Reshaping a minibinder for a HigA antidote protein

The starting design is a helical minibinder of 88 residues that lays its first two helices against the target, a HigA family addiction module antidote protein from Acidithiobacillus ferrianus.

Target sequence: MRRKKINQLHQHIGITRYRLAKEIGVPQRRIGEIVMGKRAVTPDTGLRLSRFFGMSDGFWVGLQTDYDLAVTRHAMQVVLN

Starting binder: MSEKERREERVLRELDNALFIFKMLLENFAKTEEERENLKEAIRSYLRKQREKAPDLSPETIERIRELFKKYGLEELEKDILGKFEEQ

This is the structural model for those sequences.
């Protein structure tokens, strides 16, 4: 029941950068910069995001770390080939 | 309800939330094919870590996990949490 309700809310409500920034308590510009890839997710922002989405504290920082590793690995693989 | 069933319900709940986030990120934040593929690699790493935390999932829970991936249109990624047989 709760899972179905959460899924329906996600499908029917567009989360704006303004609302996300307001709900987690960070400047709207910061959300925009993270979305554009111009700012890394800090531990503080990552904790706020994780709590908003109901994930473990390290979820967002961990995902960013693995993304950065993927970028680096891909660049190294292209060079080495 | 047993402790195993409670643990498996937690796995399902957390995965449901994670897959929603992954769908949102893939649709709204990865603008190029390169960015999308790098994001998918990071998602696969997360899923493999979750697999390591929850060994010995019941057949019912495995089927429910398949339905979650289908729900979010992420079937290509399900093997990293379910695909022990595909890696061997």
């Amino acid at each position: 029941m709760r899972r179905k309700k959460i899924n329906q809310l996600h499908q029917h409500i567009g989360i704006t950068r303004y609302r996300l920034a307001k709900e987690i308590g960070v400047p709207q510009r910061r959300i925009g910069e993270i979305v554009m890839g111009k700012r890394a997710v800090t531990p503080d922002t990552g904790l706020r995001l994780s709590r908003f989405f109901g994930m473990s504290d390290g979820f967002w920082v961990g995902l960013q770390t693995d993304y950065d590793l993927a970028v680096t690995r891909h660049a190294m693989q292209v060079v080495l080939n | 309800m047993s402790e195993k069933e409670r643990r498996e319900e937690r796995v399902l709940r957390e995965l449901d939330n994670a897959l929603f986030i992954f769908k949102m990120l893939l649709e709204n934040f990865a603008k190029t094919e390169e960015e999308r593929e790098n994001l998918k690699e990071a998602i696969r790493s997360y899923l493999r870590k979750q697999r390591e935390k929850a060994p010995d999932l019941s057949p019912e829970t495995i089927e429910r996990i398949r339905e979650l991936f289908k729900k979010y249109g992420l079937e290509e990624l399900e093997k990293d949490i379910l695909g022990k047989f595909e890696e061997q």

On binder helix 1, A18, I21 and F22 cover a hydrophobic patch formed by target F53, F59, W60 and L63, while F29 meets target V35. Helix 2 follows the target helix bearing Y67 and A70, with binder E41 and K49 forming salt bridges to target R73 and D66, respectively. All structures and outcomes here are computed predictions, untested by experiment.

The first mutant, E35K, is predicted to enhance affinity. The glutamate on helix 2 only grazes target Y67, whereas lysine donates a hydrogen bond to the backbone of target M36. The pose shifts, bringing binder F29 against target Y67, and either contact may help. The swap is kept.

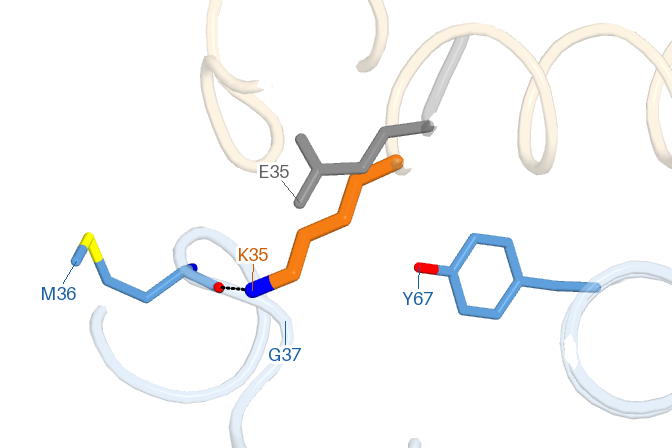
E35K near target M36, G37 and Y67, with the old side chain gray, the new one orange and target residues blue. The close-ups each come from a single predicted structure, whose polar contacts are dashed; the text counts only contacts that most of the models share.

The I21D/S45R mutant is expected to lose much affinity relative to the best design so far. Aspartate at 21 gives up target M55 and F59, and arginine on helix 2 loses serine's hydrogen bond to target D66. Burying a charge in the hydrophobic patch is probably costly, though neither swap is tested alone.

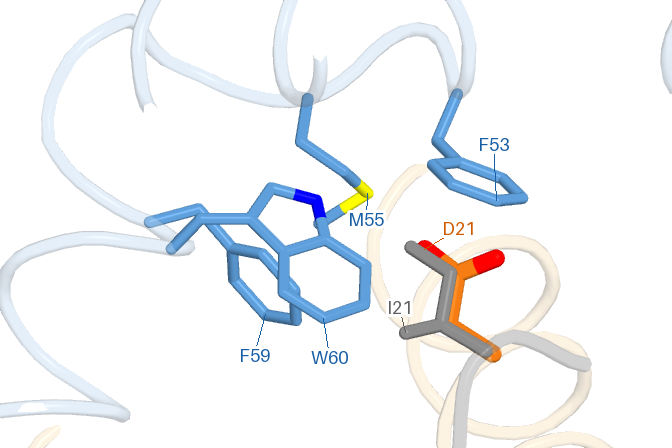
I21D with target F53, M55, F59 and W60.

For N38I, the prediction is unfavorable. Both side chains sit on helix 2 against target Y67, A70 and V71, so the contacts do not explain the loss. A side chain that branches close to the backbone may fit awkwardly here.

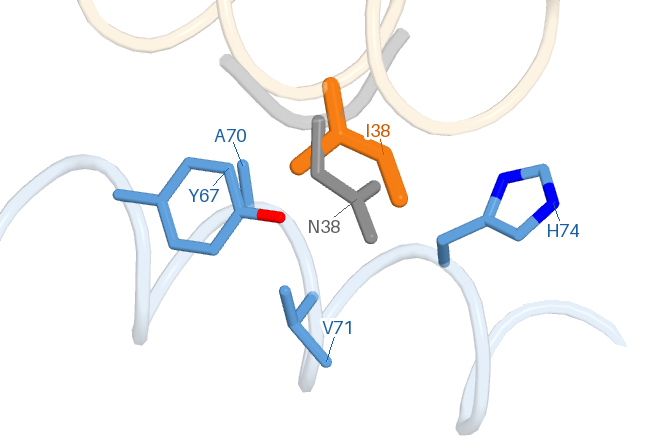
N38I with target Y67, A70, V71 and H74.

E14R/E41R compromises predicted affinity. Position 14 on helix 1 loosens its contact with target M55, and position 41 loses its salt bridge to target R73. Putting one arginine near another plausibly adds repulsion, but either swap could contribute.

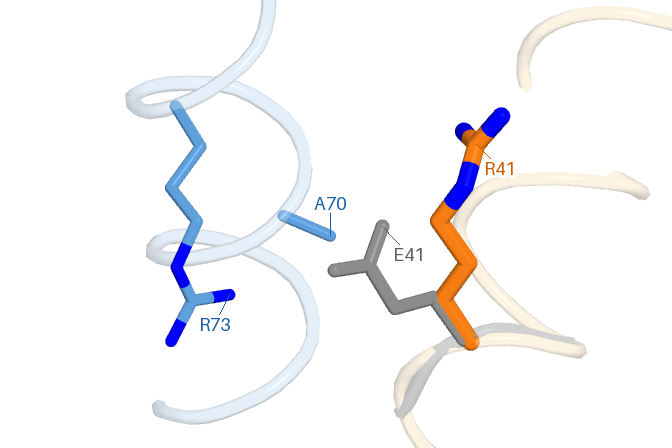
E41R with target A70 and R73.

If A30Y is introduced, the computed verdict is little change. This loop position gains a contact with target Y67 just as binder F29 loses its own, suggesting that one ring merely replaces another. Alanine stays.

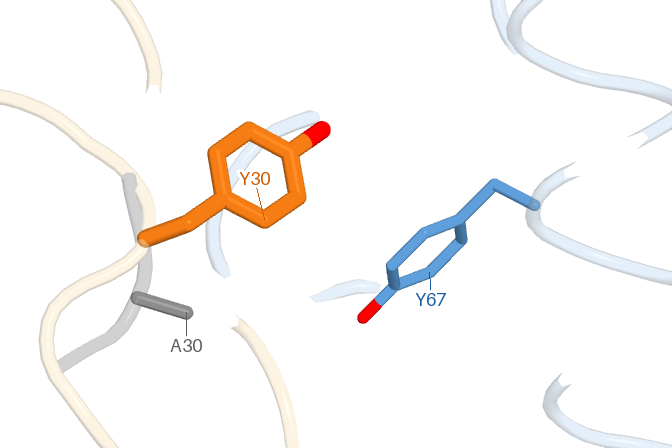
A30Y near target Y67, with the old binder laid onto the new pose.

The model estimates that E14L leaves binding about the same. Glutamate rests against target M55, while leucine only brushes target G54 and M55, apparently too lightly for its hydrophobicity to pay off. The swap is dropped.

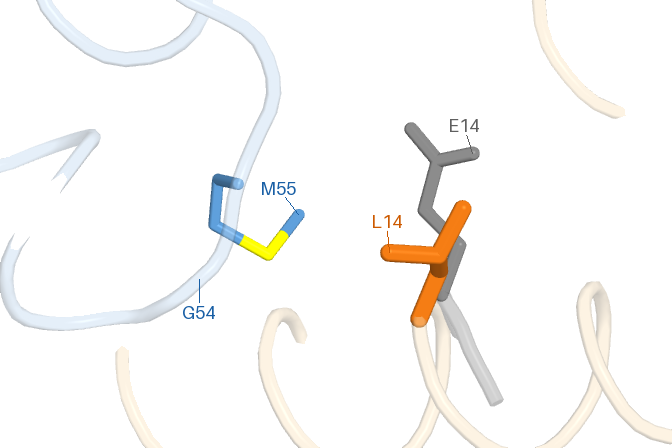
E14L with target G54 and M55.

N28S is an affinity-enhancing swap in the model, and it is carried forward. Asparagine on helix 1 skims target R17 and V35, and serine skims only V35. No new contact explains the gain, though a smaller residue may be easier to accommodate.

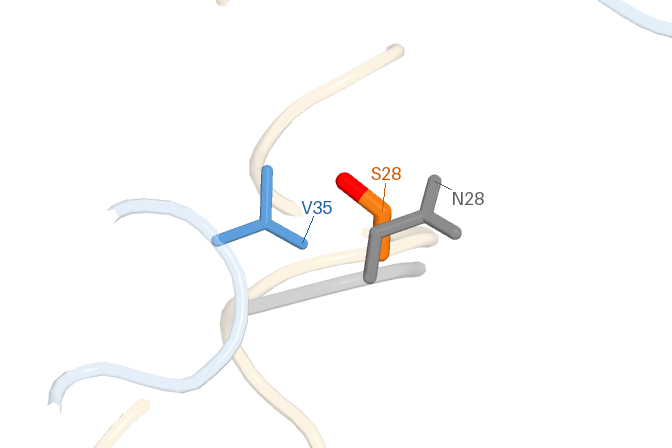
N28S with target V35.

The N38V/Y46L mutant is expected to lose a great deal of affinity. Beforehand, these helix 2 positions meet target Y67, A70 and V71 through the asparagine, and target F59 through the tyrosine. The mutant cannot be placed reliably on the target, so its contacts are unknown and neither swap can be singled out.

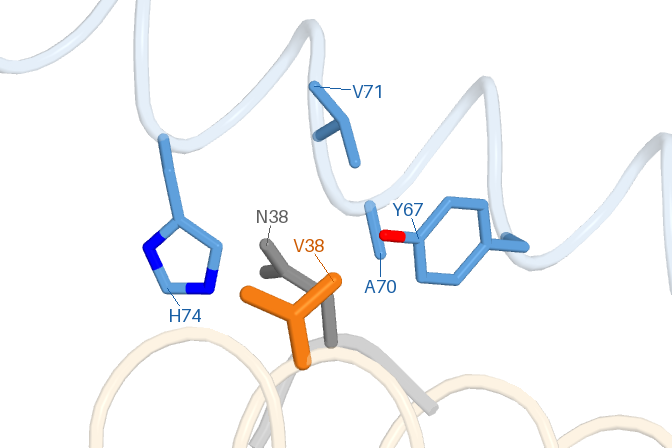
N38V with target Y67, A70, V71 and H74.

For I81R, the prediction is no real effect. Neither residue at this helix 4 position holds a lasting contact with the target. Binder F20 picks up target F53 without evident benefit, and isoleucine stays.

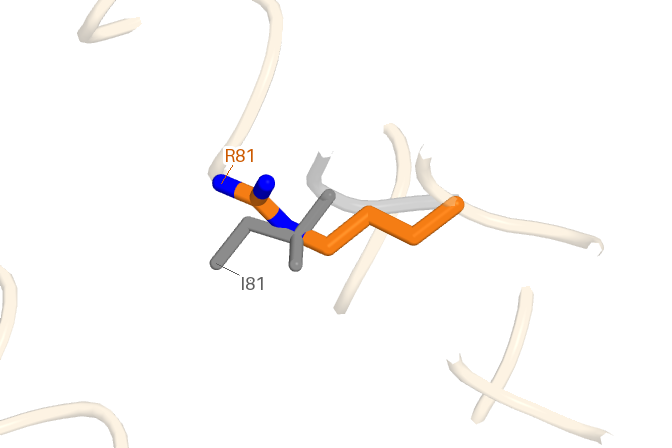
I81R, with no target residue close enough to be drawn.

K23R leaves predicted affinity about where it is. The swap preserves a positive charge on helix 1, and neither side chain steadily engages the target. Although binder F20 now meets target L9, the best design so far is unchanged.

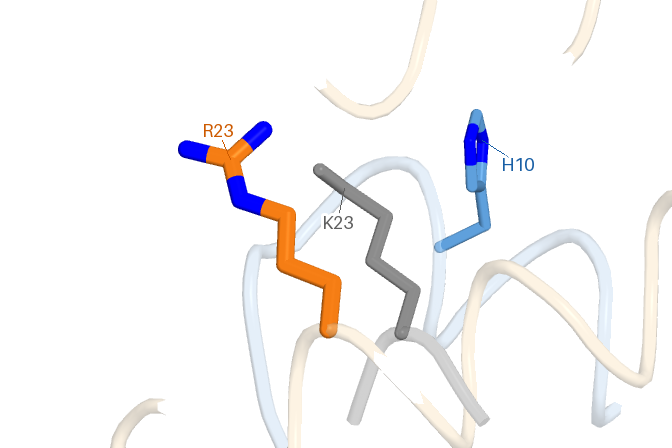
K23R with target H10.

If S28L/K71N is introduced, the computed verdict is impaired binding. Leucine makes only glancing contact with target I15 and V35, and binder A18 loses target F59. Position 71 on helix 3 stays out of the interface, so extra bulk at 28 is the likelier cause, though unproven.

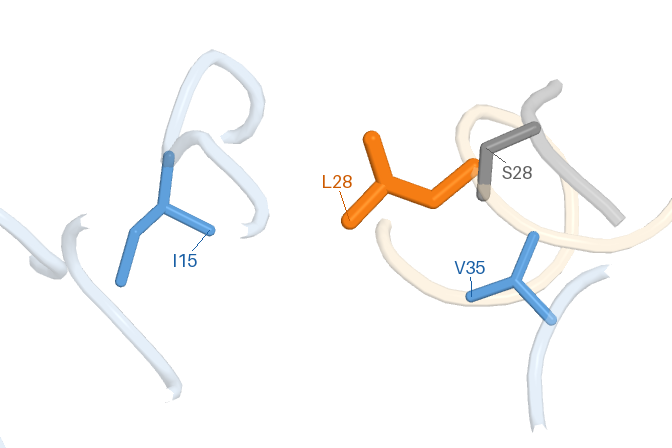
S28L with target I15 and V35.

The model estimates that F29R/N38A boosts binding, and both swaps are kept. Phenylalanine lies against target V35, G37 and Y67, whereas arginine hydrogen-bonds to the backbone of target I34 and V35 and leans on M36. These residues end a helix, where exposed carbonyls generally suit a positive donor. Alanine at 38 keeps target Y67 and A70 but releases V71, while binder L25 and S28 settle onto target V35. The credit cannot be divided between the swaps.

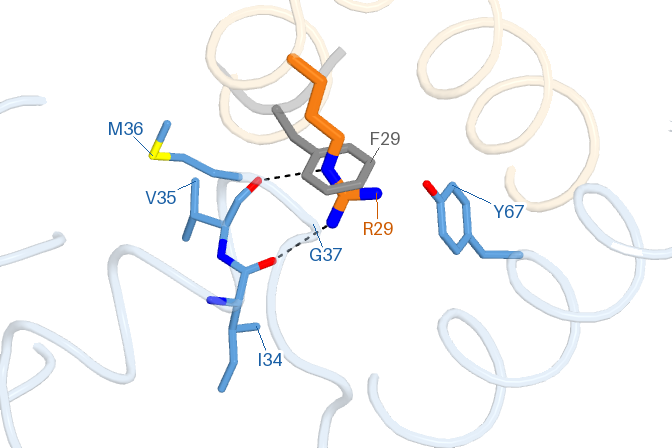
F29R with target I34, V35, M36, G37 and Y67.

R29S/K49R is predicted to reduce affinity sharply. Serine loses arginine's backbone hydrogen bonds and scarcely reaches target V35, and binder S45 loses its bond to target D66. Since position 49 retains its salt bridge to target D66, the shortened side chain at 29 is the likelier cause.

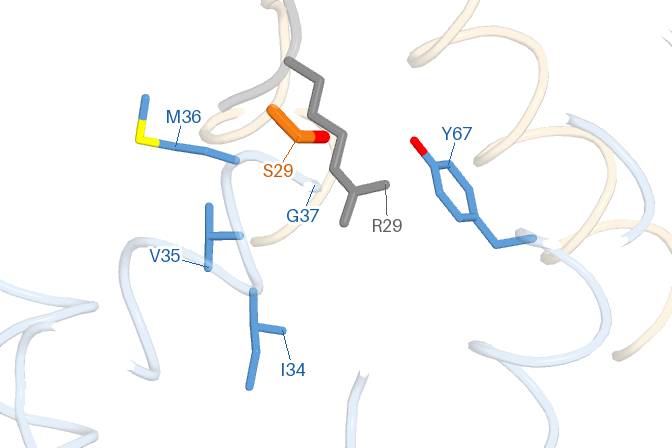
R29S with target I34, V35, M36, G37 and Y67.

The N17W mutant is expected to lose much of its affinity. Asparagine on helix 1 hydrogen-bonds to the backbone of target F53. Tryptophan instead spreads over the hydrophobic patch and target L9, H12 and I13. The pose shifts, and despite new backbone bonds elsewhere, binder I21 leaves target F53 and F59. The large ring seems to displace better packing than it supplies.

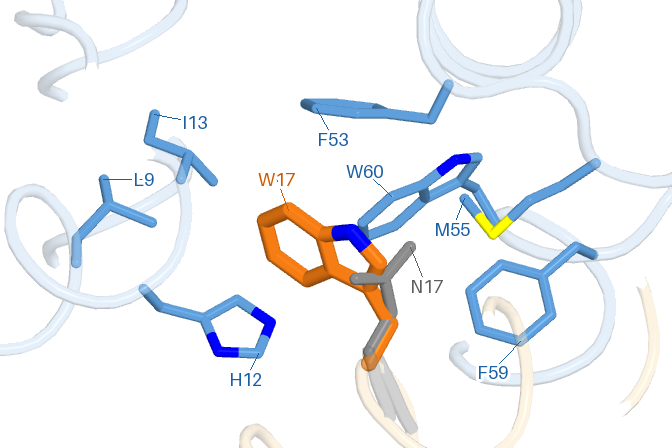
N17W with target L9, H12, I13, F53, M55, F59 and W60, the old binder laid onto the new pose.

For E34R, the prediction is neutral. Glutamate on helix 2 rests on target H74, which arginine only grazes. This contact appears to matter little, and glutamate stays.

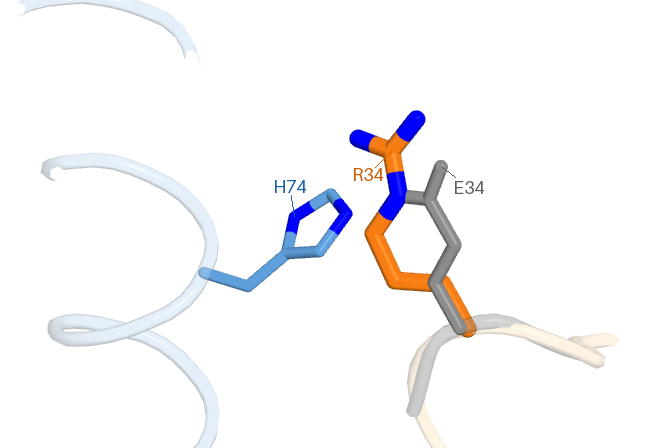
E34R with target H74.

I21V spares predicted affinity. Valine still reaches target F53, F59 and W60, and binder A18 gains target M55. A slightly smaller hydrophobic residue seems sufficient, but it offers no advantage and is not kept.

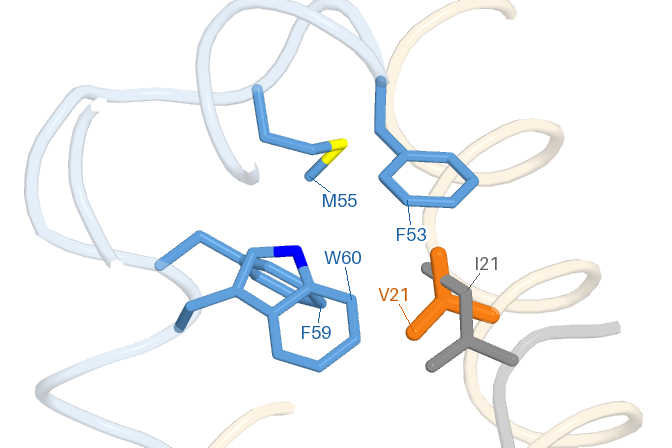
I21V with target F53, M55, F59 and W60.

If L39F is introduced, the computed verdict is weaker binding. Leucine on helix 2 sits against target Y67, and phenylalanine adds target L63. No lost contact accounts for the result, though the rigid ring may crowd the site.

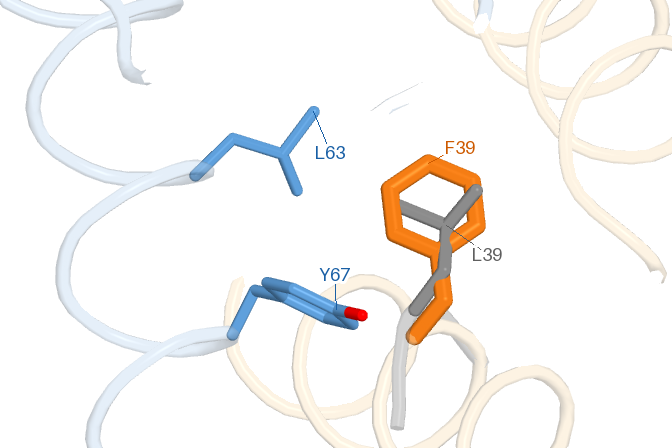
L39F with target L63 and Y67.

The model estimates that Y46Q greatly diminishes binding. Glutamine meets target L63 and hydrogen-bonds to target D66 and the G62 backbone, but tyrosine's contact with target F59 disappears. Binder L25 and K35 also lose their packing against target W60 and Y67, respectively. The polar bonds apparently cannot replace the aromatic contact.

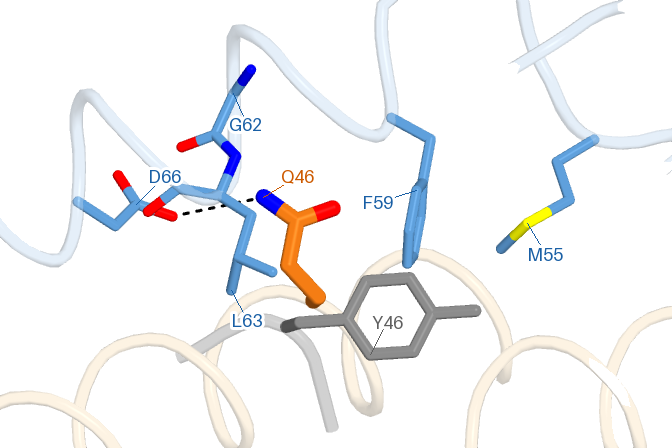
Y46Q with target M55, F59, G62, L63 and D66.

The best design overall carries N28S/F29R/E35K/N38A. It is predicted to bind far better than the start, with a confidently modelled interface.

Final binder: MSEKERREERVLRELDNALFIFKMLLESRAKTEEKREALKEAIRSYLRKQREKAPDLSPETIERIRELFKKYGLEELEKDILGKFEEQ

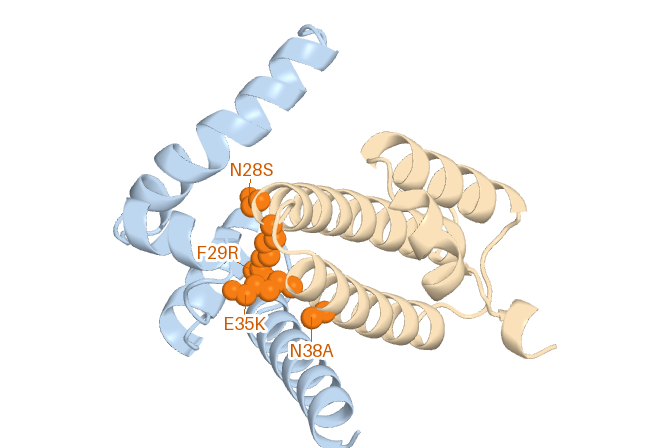
The final complex, with the target pale blue, the binder pale orange and side chains that differ from the start as orange spheres.

The predictions favor a hydrophobic center in which binder A18, I21, F22 and Y46 cover the patch around target F59, with valine tolerated at 21. Around it, they favor polar links: binder N17 to the backbone of target F53, R29 to the backbone of target I34 and V35, S45 and K49 to target D66, and E41 to target R73. Lysine is preferred over glutamate at binder position 35, and leucine over phenylalanine at 39, both beside target Y67. Small residues appear to suit binder positions 38 and 28, where serine ends up hydrogen-bonded to target R17.

The predictions disfavor bulky rings at binder positions 17 and 39, isoleucine at 38 and glutamine at 46. Paired swaps also caution against a charge at 21, a positive residue at 41 and a short side chain at 29. Across this interface, the favored side chains fit their sites while preserving the central packing and its polar links.